# Designing a minibinder for a SopA family protein

The target is a SopA family protein from Enterobacteriaceae, possibly a single domain of it: MLREVSISNDTISVKFYRNEKIECACNFLMDKDAQGYIDLSDFDLINCHFKGDVISKVSFLSSNLQHVTFECKEIENCNFTKATVDNVIFKCRRLHNVIFLKTSGECVDFSQNILDTVDFSQSQLGHSNLYERIPFARHPLF

Starting binder: PSNKEIAEQLVARLSVLPVEIEVSREDDGGGDEAYSLYPIPPATDQKDTMRRAMEIIDEVLENN

This is the structural model for those sequences.
């Protein structure tokens, strides 16, 4: 079973496939949080495959993102505060202005991403290639 | 279960939510029908409805 998620303007589209003969597509007009971010907080998004060009202004606050793949060109202005990101794959070129405050997860590899203005404060990203991609001046605690 | 039975189960299970469900059926003459389902949530409270819909769909498709 495949779960594909796309975010376009004000709409989240989630497509579920059993096989070539069963498709269920949910299109939701997106709620915004207090800062104007698309509100995907407190969701169970395990195994979701996010697809798009630019994923922008999305809050994943406290969401379960285990085994999620982000397949896009860039992720920007996104908040992963307190999210669980075990085995997340960032299949994208660049992360820009992204927050991983108090984010936890194992096996998250950033070695192939350009990291620009990414905050890892208080994160617990075990077995991650964080130090090789981030200048020490930008990693406050290790 | 047949594709029709799975689609009927999806409609039945999603009907507990405040959604309208559009169903598209395609019969190619080969005896194996295809179904596309589009739950349409209300204009408000879409986050909770989205969460519940995703849980229902996931359960039905995983168990069949």

Every structure here is predicted, and every verdict on binding is computed from those structures rather than measured.

## Candidate 1

Problem: Binder N3 touches target I22, Y38 touches target A25, and the N64 backbone hydrogen-bonds to target R18. Should N3E+Y38F+N64E be considered a gain-of-binding variant?

Solution: No, predicted binding is neutral, so the starting design remains the baseline. Binder E64 forms a salt bridge with target R18 and F38 meets target N27, but E3 has no lasting partner. Gains and losses may cancel.

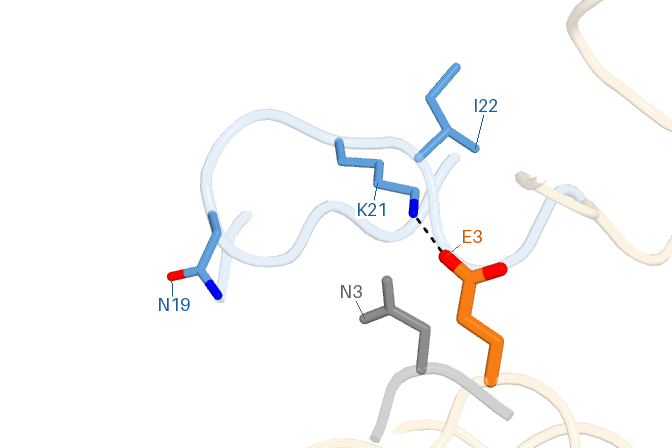
N3E beside target N19, K21 and I22, with the old side chain gray, the new one orange and target residues blue. Only one of the repeated predictions is pictured each time, with dashes for its possible hydrogen bonds; the text counts only contacts that most of the models share.

## Candidate 2

Problem: Binder Y35 and L37 pair with the target backbone at K21, E23 and A25, while binder M50 nestles among target I12, F28, L40 and F43. Does Y35D+L37D+M50F reduce affinity?

Solution: Yes, predicted affinity decreases, and no reliable bound arrangement emerges. Aspartates generally suit strands poorly, and phenylalanine may crowd the methionine's pocket.

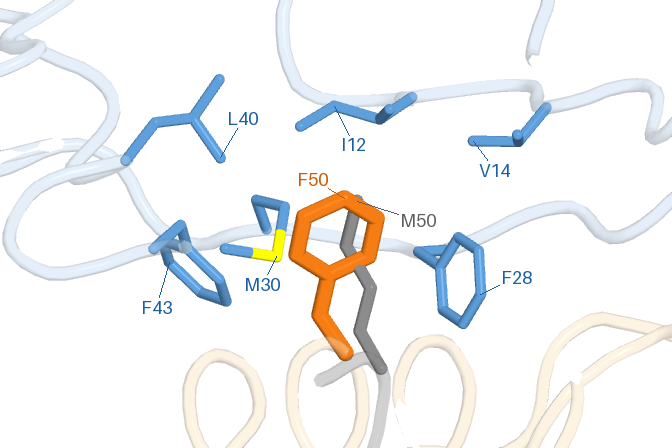
M50F among target I12, F28, L40 and F43.

## Candidate 3

Problem: Binder Q46 touches target F28 and hydrogen-bonds to the target's L29 backbone. Binder R51 does likewise with target F43 and the D42 backbone. Does Q46R+R51E make the association less stable?

Solution: No, modelled stability is about the same, and the baseline stands. Binder R46 contacts target L29 and M30 and forms a salt bridge with target D31. That may offset the hydrogen bond lost by E51, which still touches target F43.

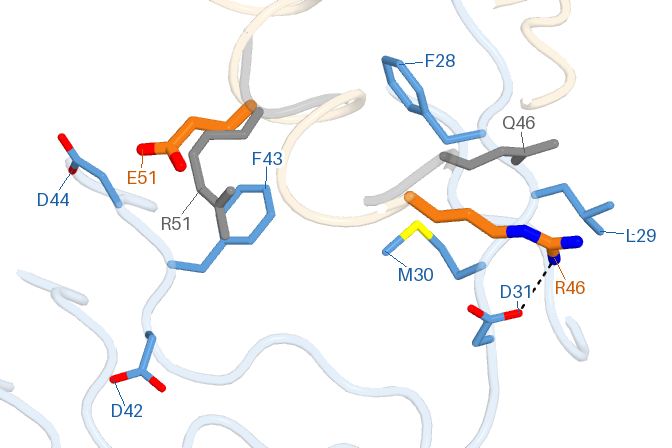
Q46R+R51E with target L29, M30, D31, D42 and F43.

## Candidate 4

Problem: Binder Q46, M50 and R51, all in helix 2, cover the target's F28 and F43 region. Which direction does binding move with Q46N+M50R+R51P?

Solution: Sharply downward, in the prediction. The binder cannot be placed with confidence. Plausibly, arginine brings charge into an oily pocket while proline disrupts the helix.

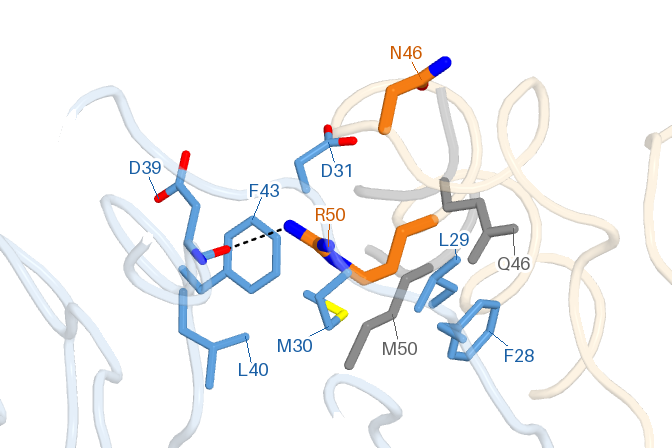
M50R+Q46N near target F28, L29, L40 and F43.

## Candidate 5

Problem: Binder Y35 and L37, in strand 2, rest on target I22 and C24, and binder M54 rests on target R3 and F16. Would we regret ordering Y35D+L37D+M54R?

Solution: Probably; predicted binding gets much worse, with no dependable pose. Besides the aspartates' likely cost to strand pairing, the new arginine may be repelled by target R3.

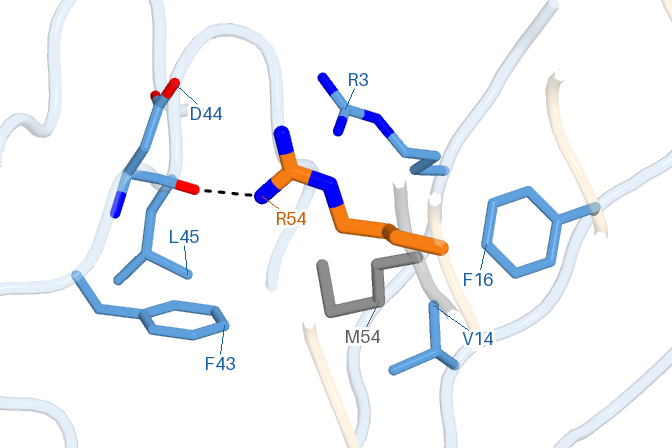
M54R near target R3, V14, F16 and F43.

## Candidate 6

Problem: Binder N3, in helix 1, touches target I22, while binder E22, in strand 1, has no regular partner. Should N3Q+E22T count as a gain-of-binding variant?

Solution: Yes, it gains predicted binding and becomes the baseline. The binder shifts: its T22 and E20 pair with the backbones of target A25 and N27, and its L37 lets go of target C24 and A25. Binder V19 and I21 reach target F28 and C26, and Q3 hydrogen-bonds to target E23. Threonine's preference for strands may help strand 1 take over the pairing, though neither substitution is tested alone.

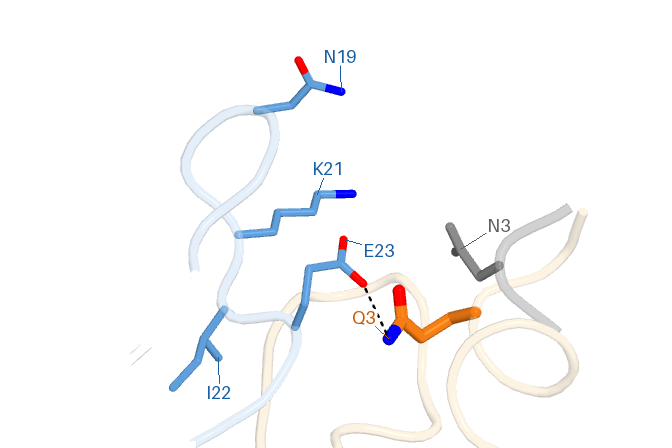
N3Q beside target K21, I22 and E23.

## Candidate 7

Problem: The backbones of binder D27 and N64 hydrogen-bond to target K21 and R18, and binder R51 bonds to the target's D42 backbone. Does D27W+R51M+N64W reduce affinity?

Solution: Yes, computed affinity drops. Binder W64 keeps its backbone bond, but W27 disengages, and M51 touches target D42 and F43 without a hydrogen bond. The missing polar contacts may contribute.

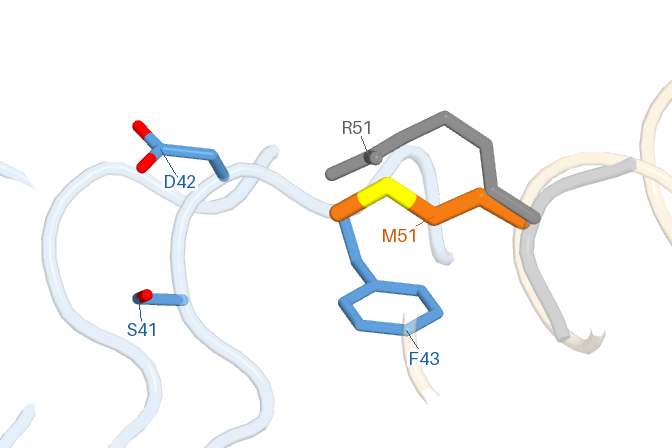
R51M beside target S41, D42 and F43.

## Candidate 8

Problem: Binder P18 has no lasting contact, I21 touches target C26, and S24 hydrogen-bonds to the backbones of target I22 and E23. Does P18G+I21T+S24I make the association less stable?

Solution: No, the modelled association becomes more stable, and all three substitutions carry forward. Binder I24 keeps the backbone pairing with target E23 and lies against target I22 and E23. Binder T21 still touches target C26, while G18 stays free. Isoleucine's strand preference and larger nonpolar surface may help, but its share is not isolated.

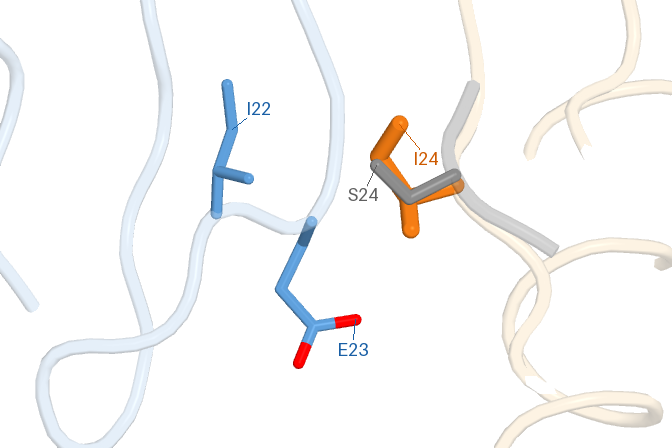
S24I beside target I22 and E23.

## Candidate 9

Problem: Binder Q3 hydrogen-bonds to target E23. Binder K47 forms a salt bridge with target D39 and hydrogen bonds with target S41, while R51 bonds to target D42. Which way does binding move with Q3T+K47Y+R51F?

Solution: Predicted binding moves far downward, leaving no trustworthy pose. Aromatic rings probably cannot replace two positive charges beside this acidic target loop.

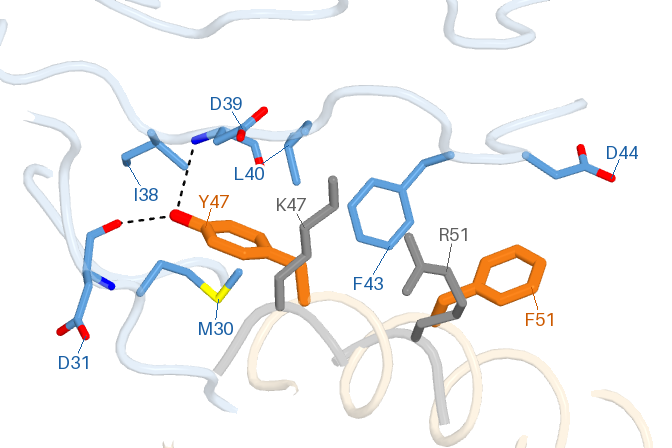
K47Y+R51F near target D39, L40, F43 and D44.

## Candidate 10

Problem: In the baseline, neither binder Y35 in strand 2 nor binder I40 in a loop holds on to the target. Is Y35P+I40P an order we would regret?

Solution: Probably; binding is expected to get much worse. Neither proline engages the target, so contacts do not explain the drop. Proline lacks a backbone NH and may disturb the binder's own sheet.

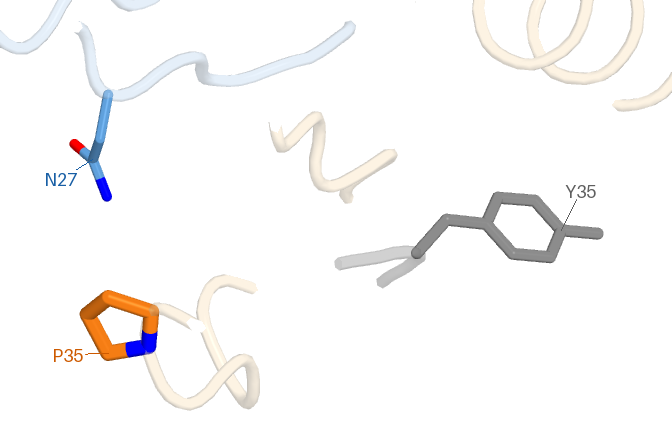
Y35P near target N27, with the old binder laid onto the new pose.

## Candidate 11

Problem: Binder I6 grazes target R18 and E23, while binder E20 and T22 pair with target N27 and A25. Should I6F+E20Q+T22I be considered a gain-of-binding variant?

Solution: No, the predicted loss is large. Binder F6 presses on target E23 and C24, but binder positions 20 and 22 disengage, and strand 2 pairs with target A25 instead. The bulky ring may be displacing strand 1.

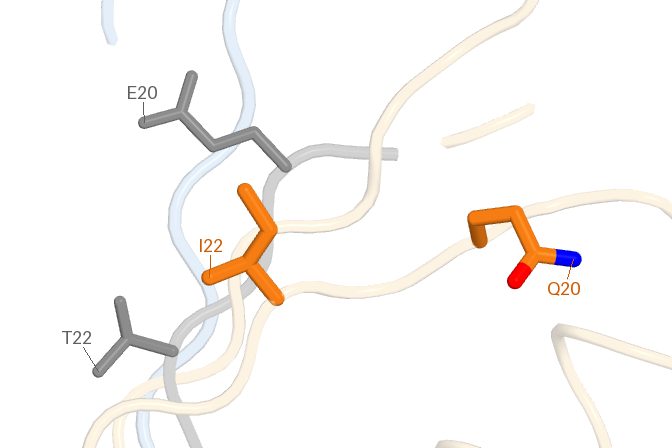
E20Q+T22I, with the old binder overlaid on the new pose and no target residue close enough to draw.

## Candidate 12

Problem: Binder V19 touches target C26 and F28, T21 touches target C26, and S36 has no steady partner. Does V19I+T21I+S36M reduce affinity?

Solution: Yes, affinity is predicted to fall. Binder M36 reaches target A25, but neither isoleucine holds a contact. Since binder I21 reaches target C26 in an earlier baseline, the combination may be what fits poorly.

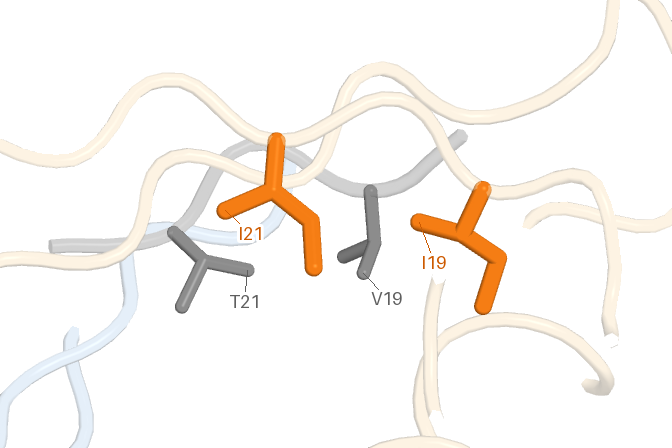
V19I+T21I, with the old binder overlaid on the new pose and no target residue within drawing range.

## Candidate 13

Problem: Binder loop residues Y38 and A43 make no persistent target contact. Does Y38P+A43G make the association less stable?

Solution: Yes, the computed association weakens. Neither new residue engages the target, although binder Q3 and E20 lose hydrogen bonds to target E23 and N27. The cause appears indirect and remains unclear.

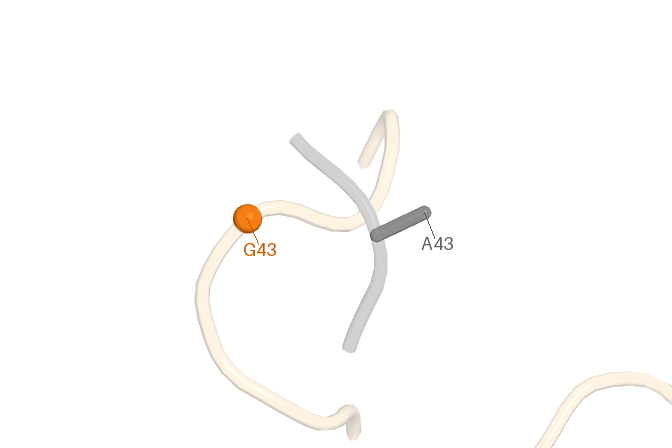
A43G, with the old binder superposed on the new pose and no target residue near enough to show.

## Candidate 14

Problem: Binder V19 touches target C26 and F28, Q46 touches target L29 and M30, and M50 fills the target's hydrophobic pocket. Which direction does binding move with V19T+Q46S+M50N?

Solution: Downward, by prediction. The pose shifts, binder T19 disengages, and S46 hydrogen-bonds to target D31. Binder N50 bonds to the target's L29 backbone but no longer reaches target I12, L40 or F43. New polar bonds apparently do not repay the lost nonpolar burial.

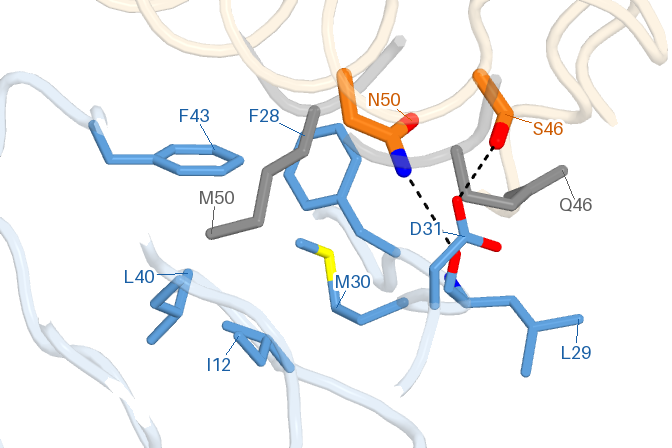
M50N+Q46S among target I12, F28, L29, D31 and F43.

## Candidate 15

Problem: Binder T21 touches target C26, and Q46 touches target L29 and M30. Binder D58 contacts target M1 and forms a salt bridge with target R3. Would we regret ordering T21I+Q46L+D58F?

Solution: Probably; modelled binding gets worse. All three positions keep their packing, and binder I21 adds target C24, but F58 cannot form the salt bridge. That loss may outweigh the added hydrophobic surface.

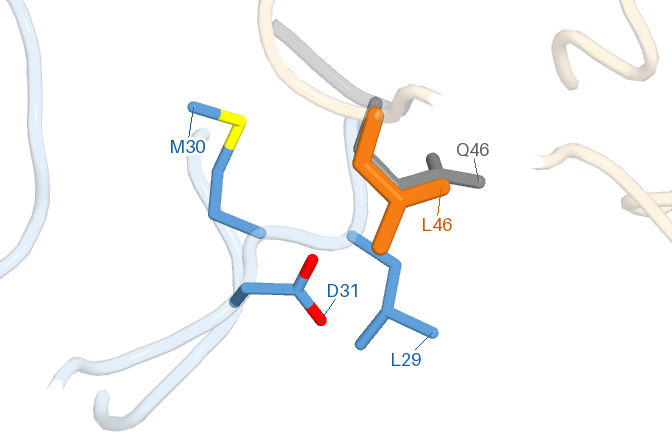
Q46L beside target L29, M30 and D31.

## Candidate 16

Problem: Binder I24 pairs with target E23, D58 forms its salt bridge with target R3, and L61 touches target M1 and E23. Is I24D+D58N+L61K a gain-of-binding variant?

Solution: No, it loses a great deal of predicted binding. Binder N58 hydrogen-bonds to target R3, but D24 and K61 disengage as the pose shifts toward strand 2 pairing. Charges probably suit these packing sites poorly, particularly an aspartate beside target E23.

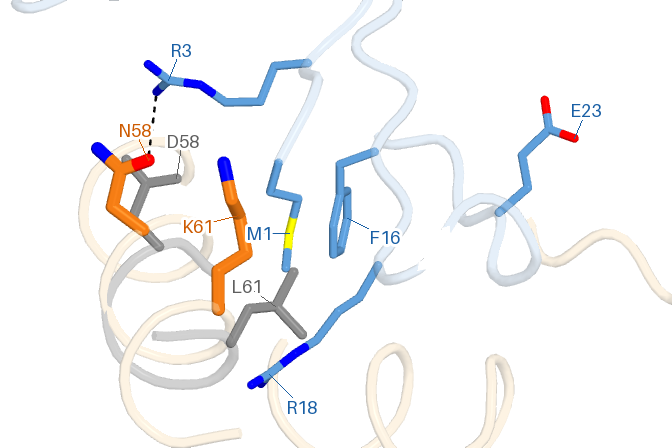
L61K+D58N near target M1, R3, F16 and R18.

## Candidate 17

Problem: Binder G30, in strand 2, and A43, in a loop, have no stable target partners. Does G30R+A43G reduce affinity?

Solution: No, predicted affinity seems steady, and the baseline is kept. Neither new residue engages the target. Binder E20 loses its backbone pairing with target N27 while binder Y35 gains one with target A25, perhaps an even trade.

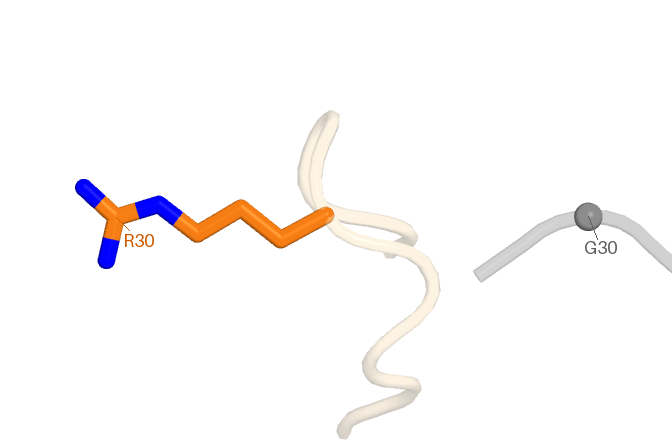
G30R, with the old binder laid onto the new pose and no target residue close enough to appear.

## Candidate 18

Problem: Binder R25 in strand 1, E33 in strand 2 and Y38 in a loop all lack lasting target contacts. Does R25Y+E33S+Y38P make the association less stable?

Solution: No, the association is predicted to become more stable, and this is the new baseline. Binder Y25, I6 and V23 now gather on target I22, while binder S33 and P38 stay off the interface. This hydrophobic cluster plausibly helps, though no single substitution can be credited. The gain comes despite binder Q3 losing its hydrogen bond to target E23.

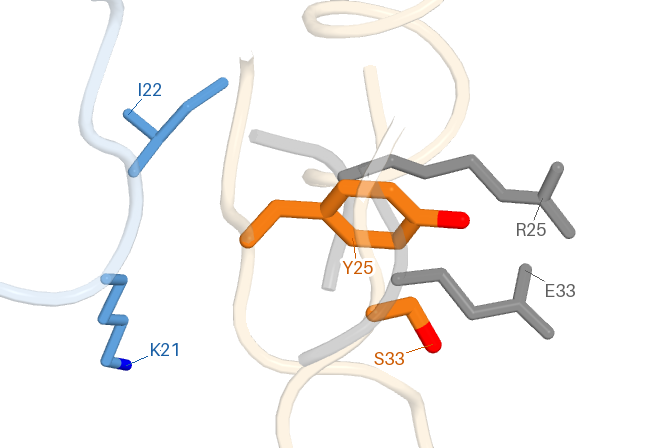
R25Y+E33S with target K21 and I22.

## Candidate 19

Problem: Binder I6 touches target I22, and binder I24 both pairs with and leans on target E23. Which direction does binding move with I6P+I24M?

Solution: Downward, in the model. Binder P6 still touches target I22, while M24 keeps the backbone bond but loses the packing on target E23. Proline may distort helix 1, and methionine favors strands less than isoleucine does.

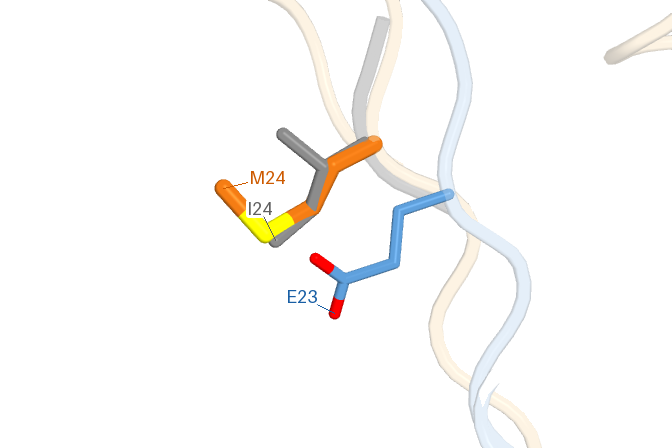
I24M beside target E23.

## What the target wants

The best design is candidate 18, which carries N3Q+P18G+I21T+E22T+S24I+R25Y+E33S+Y38P. It has a confidently modelled interface and is predicted to bind far better than the start.

Final binder: PSQKEIAEQLVARLSVLGVETTVIYEDDGGGDSAYSLPPIPPATDQKDTMRRAMEIIDEVLENN

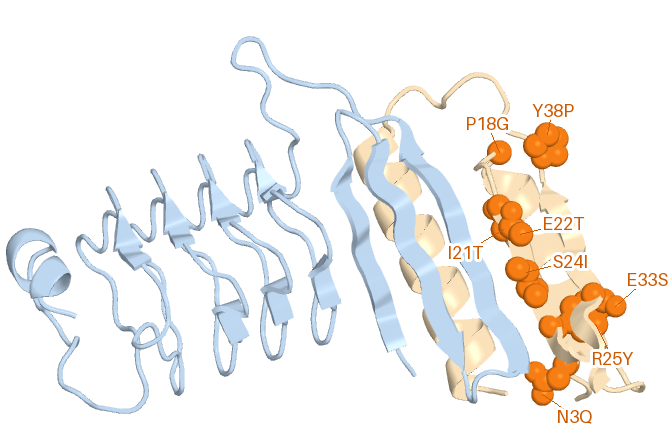
The whole final complex, with the target pale blue, the binder pale orange and side chains that differ from the start as orange spheres.

The predictions favor a binder that extends the target's sheet, with binder E20, T22, I24 and E26 pairing backbone to backbone with target N27, A25, E23 and K21. Strand-friendly threonine and isoleucine suit binder positions 22 and 24 respectively. Nonpolar surfaces cover the seam: binder I6, V23 and Y25 surround target I22, and binder V19 lies on target C26 and F28.

Along helix 2, they favor hydrophobic side chains at the center, with binder M50 in the pocket of target I12, F28, M30, L40 and F43, binder M54 and I57 on target F16, and binder L61 on target M1 and I22. Complementary charges line the rim, where binder K47 meets target D39 and binder D58 and E62 meet target R3.

Because the substitutions come in groups, the cautions are inferences. The predictions argue against charged or polar residues at the helix's hydrophobic positions, aromatic rings in place of salt bridges, aspartates in the pairing strand, and prolines within helices or strands.